Researcher: The target is a bacterial PIN domain-containing protein: MRLLLDTPVALWTLTDDPRLSREARDLILDPANEICVSAVTLWEIAIKHGLDRQGMGAMPIGAHEAQVLFSATGYALIPITPEQAVIVETLPRIHADPFDRLLVAQGLTEALVLLTHDAVVASYNTRIIRV

The starting nanobody, numbered sequentially, is: QWQLVESGGGLVQAGGSLRLSCTASGFDFDTAVFGWYRQTAGNEREWVAFITAKGDTYYADSVEGRFTISRDNAKNTVYLQMNSLKPEDTAVYYCAAYEYDRREATVTRYWGQGTPVTVSS

Co-folded model of the target and the binder:
Amino acid sequence: MRLLLDTPVALWTLTDDPRLSREARDLILDPANEICVSAVTLWEIAIKHGLDRQGMGAMPIGAHEAQVLFSATGYALIPITPEQAVIVETLPRIHADPFDRLLVAQGLTEALVLLTHDAVVASYNTRIIRV
Amino acid sequence: QWQLVESGGGLVQAGGSLRLSCTASGFDFDTAVFGWYRQTAGNEREWVAFITAKGDTYYADSVEGRFTISRDNAKNTVYLQMNSLKPEDTAVYYCAAYEYDRREATVTRYWGQGTPVTVSS
Repeated sequence: MRLLLDTPVALWTLTDDPRLSREARDLILDPANEICVSAVTLWEIAIKHGLDRQGMGAMPIGAHEAQVLFSATGYALIPITPEQAVIVETLPRIHADPFDRLLVAQGLTEALVLLTHDAVVASYNTRIIRV
Repeated sequence: QWQLVESGGGLVQAGGSLRLSCTASGFDFDTAVFGWYRQTAGNEREWVAFITAKGDTYYADSVEGRFTISRDNAKNTVYLQMNSLKPEDTAVYYCAAYEYDRREATVTRYWGQGTPVTVSS
């Protein structure tokens, strides 16, 4: 399968986060699967890293570090297209998060299986796997 | 056991050069990603440079053109050649290594103990 990690799942792989479920780990480790990370995820990381308002490392990895590490682990970094941005308009209005909705649209247009911990994101379609 | 040992820090005049070394042991050097970070008192560590297992290099804007990261897999050593040093480059420099855990599908970051660099004006 070609798997697309949502932002929390992708970040948890870079930080050895215990919230990364065994199911997600097994799917990512399966050599039959290609692992993809969207430019949307790098953009979200850059925003959160720059918004450290408490002076603590709330986002301990910057976007440059994340980009290098995703590539070095063998994850495919995939761009966002204008078509994907337009298709967001046609998605059901299940929730408002623009990053999540763009990831759902990318999964649909590129036939990717989106991995998410969020039940609301998983409700968009049956191809999405909640992990 | 993992170990990262930095060396080569010291006092240098502005415009001068230093070469930092980081010797790694206790993991597969040929597949690891390495980086250099630096830290001034009261601030977070900032990234300086990365080098991948394939030898691709990345630099912070503030050091690009002056610093060169390299690796010698035969010696299990990563280098940071620092040229045209400025007083702003004064910091403790840390080696970082990144190892992919094939059991957990995660990356772990390891730090060395640091080597101080002082650039006098």

Modeller: All structures and binding effects here are computed, not measured.

Researcher: Binder Y98 hydrogen-bonds to target E65 and touches L69, while binder T106 touches target T13 and hydrogen-bonds to D16. Would Y98Q with T106K hurt the binder's grip?

Modeller: Yes, predicted binding weakens greatly. No reliable bound arrangement emerges, so contacts cannot show which substitution is responsible.

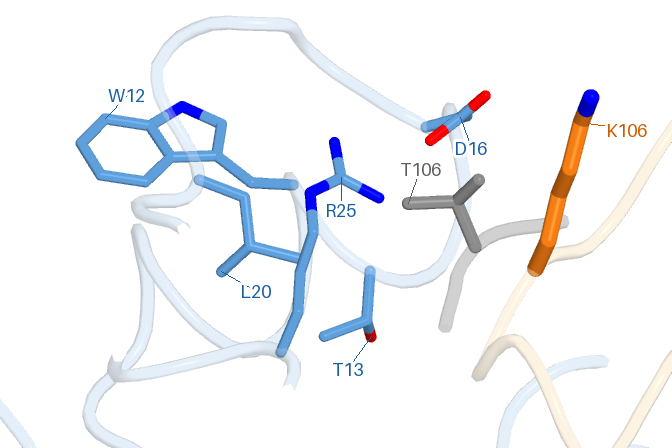
T106K near target T13 and D16, with the old side chain gray, the new one orange and target residues blue. In every panel, a dashed line is a polar contact in that particular model; the text goes by what most predictions agree on, which may be fewer bonds.

Researcher: Binder F50 touches target E65 and V68, and binder A105 touches target R25, I28 and L29. Binder R103 makes a backbone hydrogen bond with target R22, and binder E104 salt-bridges target R22 and R25. What do F50N, R103L, E104Y and A105W do?

Modeller: They severely impair predicted binding, leaving no dependable model. Lost salt bridges or crowding by tryptophan could contribute.

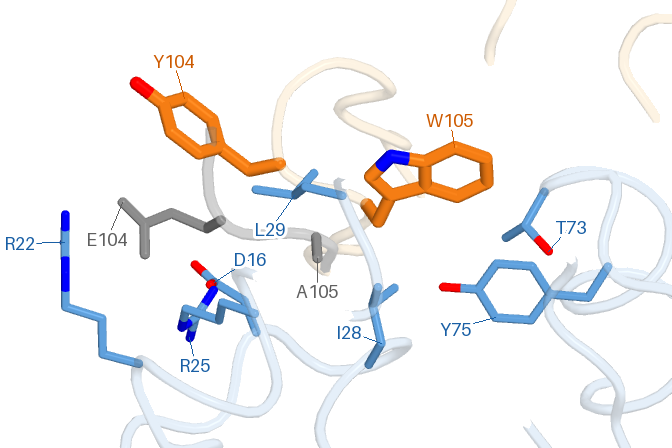
A105W and E104Y near target R22, R25, I28 and L29.

Researcher: Binder V107 pairs backbones with target T13 and touches L14. Binder T52 and R102 graze target V68 and L29, respectively. Is binding better or worse with T52D, R102E and V107L?

Modeller: Better, by prediction, so this variant becomes the parent for further substitutions. Binder L107 keeps valine's contacts and adds target L69, A72 and T73, while binder D52 loses contact and E102 still grazes. Burying more nonpolar surface may help, though leucine's share isn't isolated.

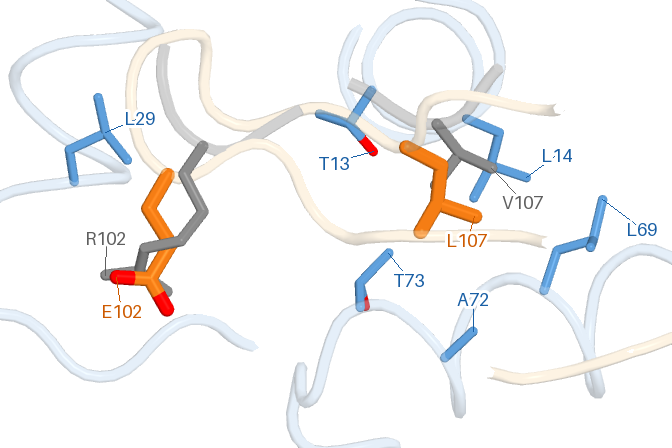
V107L and R102E near target L14, L29, L69, A72 and T73.

Researcher: Binder A32 has no lasting contact, while L107 covers that patch. Would A32L with L107V improve the binder?

Modeller: Probably not; predicted binding looks unchanged, and the parent stays. Valine gives up the added contacts, but binder Y98 and R109 regain polar bonds to target E65, perhaps compensating.

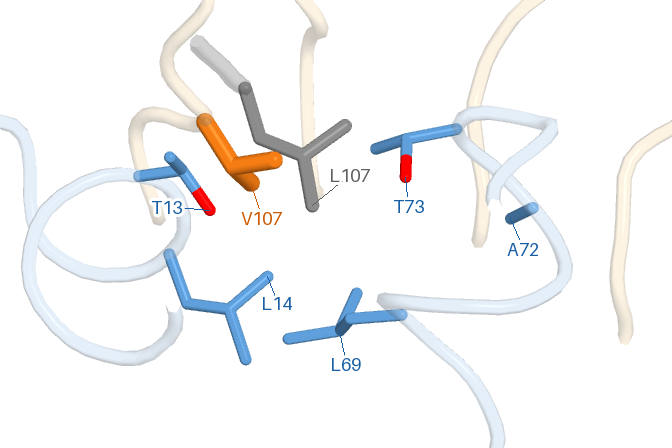
L107V near target T13, L14, L69, A72 and T73.

Researcher: Binder V33 rests against target A72, and binder A53 has no stable contact. How does the variant with V33I and A53P bind?

Modeller: It is predicted to bind more tightly and becomes the parent. Binder I33 still meets target A72, and binder P53 stays clear. Contacts don't explain the gain, though proline might stiffen CDR2.

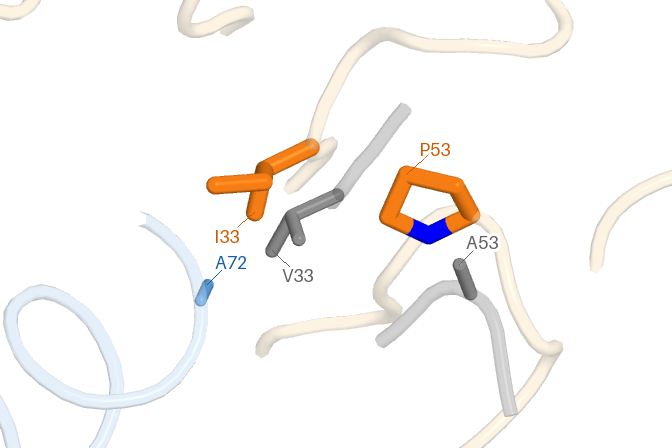
V33I and A53P, shown with target A72.

Researcher: Binder F50 lies against target E65, V68 and L69, the last also touched by binder Y98. Binder E102 and R109 graze target L29 and E65, respectively. Would F50V, Y98D, E102K and R109S give a stronger or weaker binder?

Modeller: Much weaker in prediction, with no trustworthy placement. Removing both aromatic rings probably uncovers the target helix, and aspartate may repel target E65.

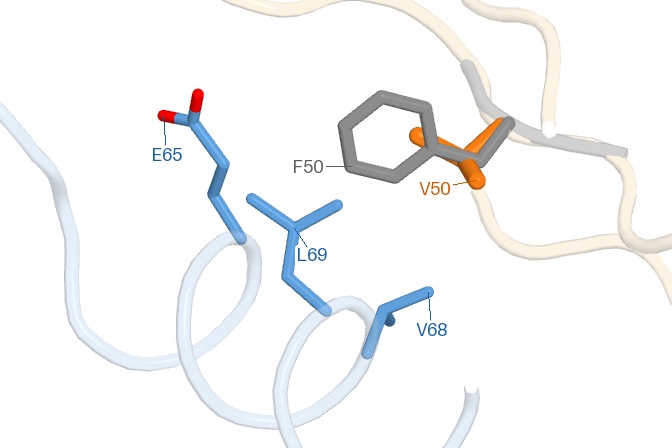
F50V overlaid on the parent's pose, near target E65, V68 and L69.

Researcher: Binder Y98 touches target L69, binder Y100 target T73, and binder L107 target L14 and L69. Would Y98N, Y100P and L107F loosen the grip?

Modeller: Yes, modelled binding drops sharply. Asparagine still reaches target L69, proline loses contact, and phenylalanine trades target L69 for T73. Proline may also distort CDR3.

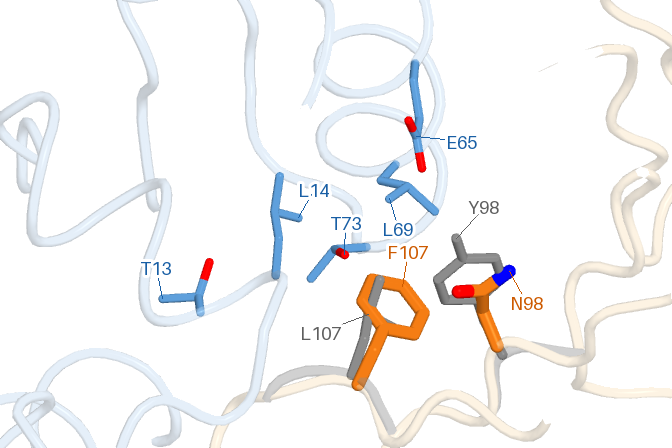
L107F and Y98N near target L14, E65, L69 and T73.

Researcher: Binder F50 covers target E65, V68 and L69; binder Y58 touches target V68, and binder R109 brushes target E65. Explain what F50Y, Y58M and R109S do.

Modeller: They greatly impair computed binding. Binder Y50 loses target L69, binder M58 adds target H64, and serine makes no lasting contact. The added hydroxyl at 50 may fit poorly, but it isn't the only change.

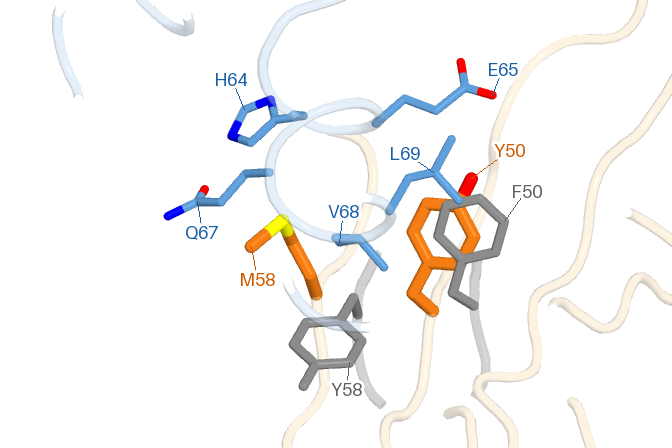
F50Y and Y58M near target H64, E65, V68 and L69.

Researcher: Binder F50 and L107 both touch target L69. Do F50W and L107N leave binding better or worse?

Modeller: Far worse, as predicted here. Both positions lose target L69. Asparagine adds hydrogen bonds to target T73 and the D16 backbone, which apparently cannot replace nonpolar contact.

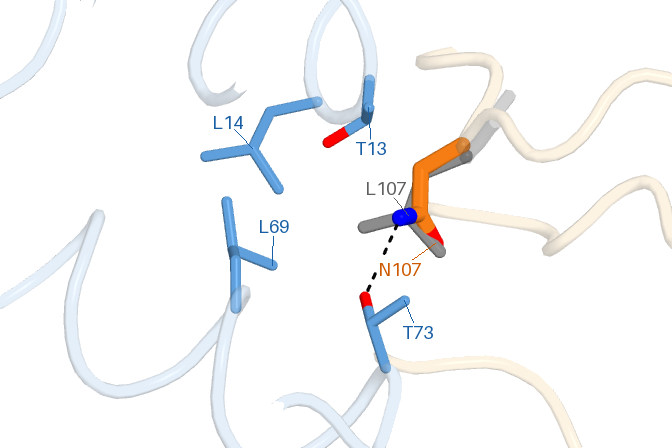
L107N near target T13, L14, L69 and T73.

Researcher: Binder I33 meets target A72, binder Y100 target T73, and binder L107 target L14 and L69. Would I33V, Y100R and L107I help?

Modeller: Probably not; the prediction is much worse. Valine only skims target V68 and A72, arginine hydrogen-bonds to the target T73 backbone, and isoleucine misses target L69. Looser packing along this helix is a plausible cause.

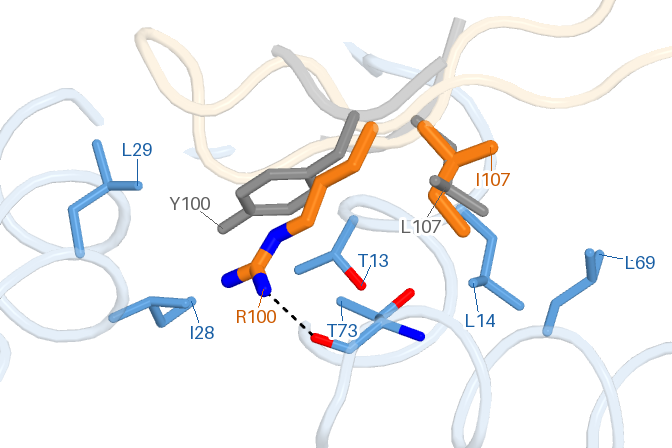
L107I and Y100R near target L14, L29, L69 and T73.

Researcher: Binder F50 spans target E65, V68 and L69, binder Y58 touches target V68, and binder Y59 grazes target H64. How does the variant with F50H, Y58M and Y59T compare with the parent?

Modeller: It is expected to bind far more weakly. Histidine keeps only target V68, methionine adds target H64, and threonine loses contact. The smaller, more polar ring probably covers the helix less well.

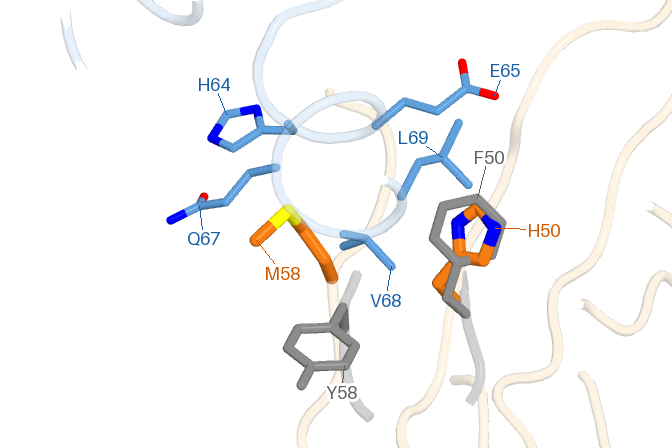
F50H and Y58M near target H64, E65, V68 and L69.

Researcher: Binder E102 brushes target L29, and binder L107 nestles against target L14 and L69. Is the binder stronger or weaker with E102I and L107F?

Modeller: Much weaker, the model predicts. Isoleucine still brushes target L29, while phenylalanine keeps leucine's contacts and adds target T73 and a backbone bond to D16. These contacts don't explain the loss.

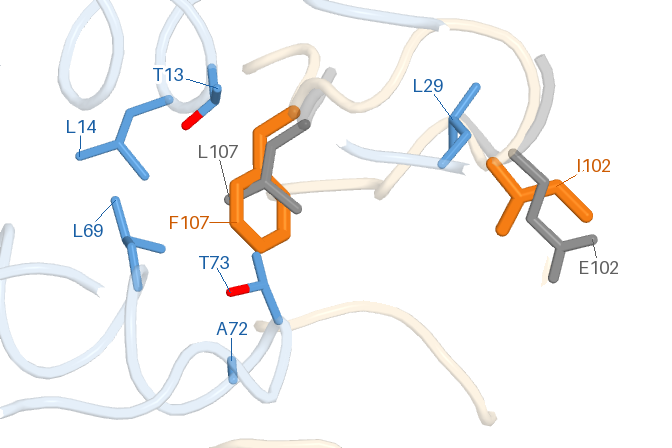
L107F and E102I near target L14, L29, L69 and T73.

Researcher: Binder Y98 and L107 both lean on target L69. Would Y98H with L107D hurt the grip?

Modeller: Yes, predicted binding falls steeply, and no credible complex emerges. Burying aspartate beside target L14 and L69 would likely be costly, though histidine may contribute.

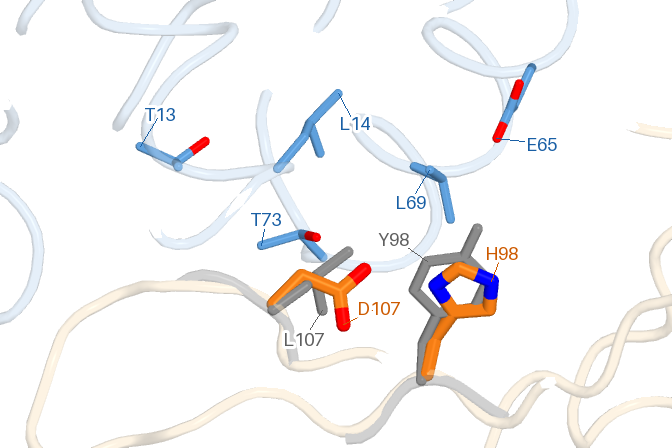
L107D and Y98H near target L14, E65 and L69.

Researcher: Binder E104 salt-bridges target R22 and R25 but sits near negative D16. Binder T106 hydrogen-bonds to that aspartate, binder Y100 touches target T73, and binder E102 grazes target L29. What do Y100F, E102Y, E104Q and T106S do?

Modeller: They impair predicted binding. Phenylalanine adds target L29, while tyrosine and serine preserve the old contacts. Glutamine touches target D16 and hydrogen-bonds to R25 but forms no salt bridge, a possible reason for the decline.

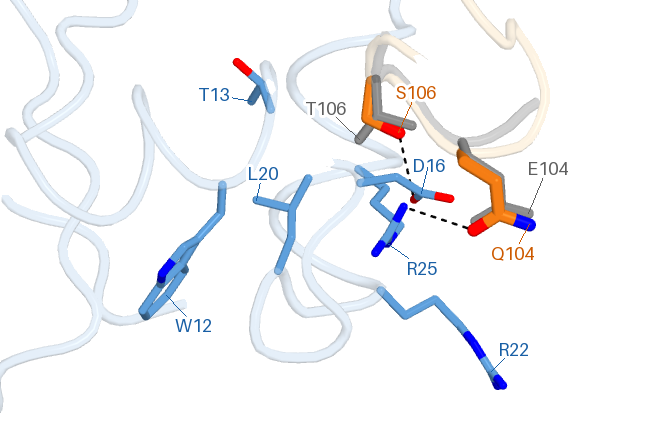
T106S and E104Q near target T13, D16, R22 and R25.

Researcher: With binder Y100 on target T73 and binder E104 bridging target R22 and R25, is binding better or worse after Y100F and E104D?

Modeller: Far worse in the prediction. Phenylalanine again adds target L29. The shorter aspartate loses the salt bridge to target R25 yet stays near D16, probably keeping the repulsion with less attraction.

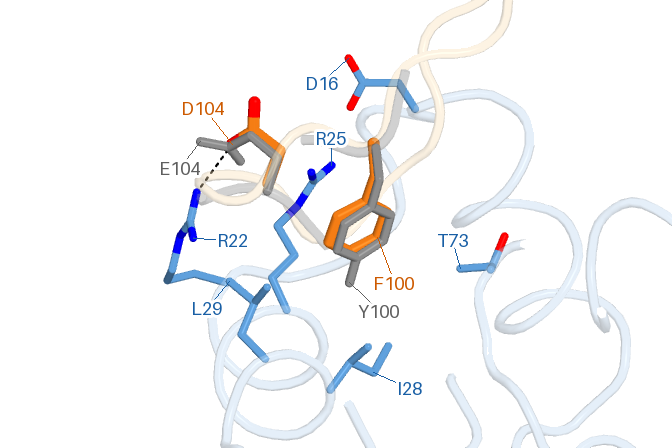
E104D and Y100F near target D16, R22, R25, L29 and T73.

Researcher: Binder A32, F34 and D101 have no lasting contacts, while binder E104 sits among target D16, R22 and R25. Would A32L, F34L, D101N and E104R make the binder better?

Modeller: Probably, yes; predicted binding improves, and these substitutions are kept. Binder R104 salt-bridges target D16, though it lies near positive R25, and binder L107 gains a backbone bond to target D16. Turning that repulsion into attraction may help, but the other substitutions, still out of contact, could act indirectly.

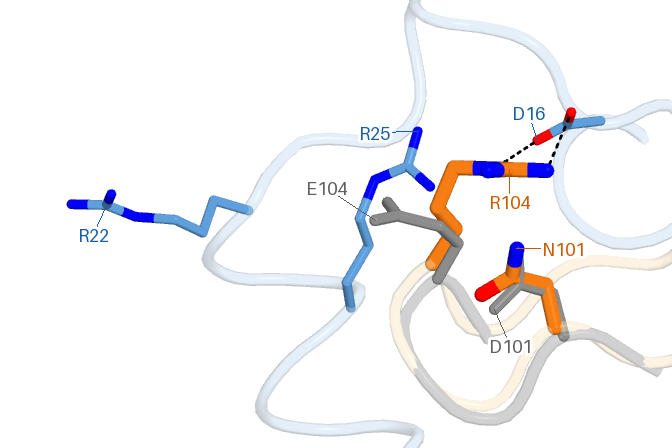
E104R and D101N, shown with target D16, R22 and R25.

Researcher: Which design is best overall?

Modeller: That variant, predicted to bind far better than the start. It carries A32L, V33I, F34L, T52D, A53P, D101N, R102E, E104R and V107L: QWQLVESGGGLVQAGGSLRLSCTASGFDFDTLILGWYRQTAGNEREWVAFIDPKGDTYYADSVEGRFTISRDNAKNTVYLQMNSLKPEDTAVYYCAAYEYNERRATLTRYWGQGTPVTVSS

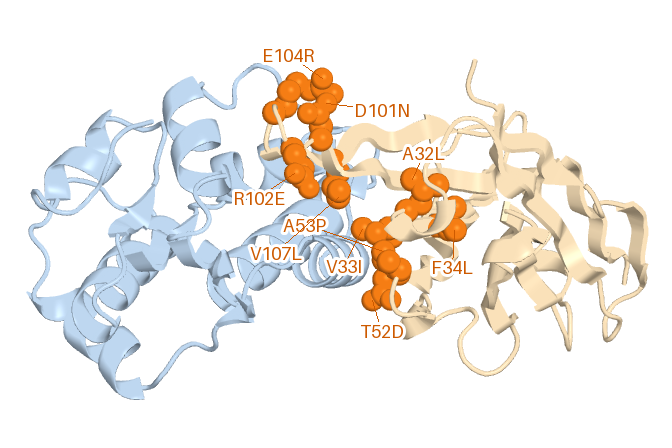
The final complex, with the target pale blue, the binder pale orange and changed side chains as orange spheres.

Researcher: What does this target want from a binder?

Modeller: The predictions favor aromatic and nonpolar cover for the target helix from H64 to T73, supplied by binder I33, W47, F50, Y58, Y98 and Y100, with binder Y37 hydrogen-bonding to target E65.

In CDR3, they favor leucine or valine at 107, touching target L14 and pairing backbones with T13. The best design also has a hydroxyl at 106 for target D16, a small alanine at 105 against target R25, I28 and L29, and a long charged side chain at 104, with arginine reaching target D16.

Although substitutions come in groups, the predictions argue against replacing binder F50 or Y98, putting polar or aromatic residues at 107, or shortening 104 to aspartate.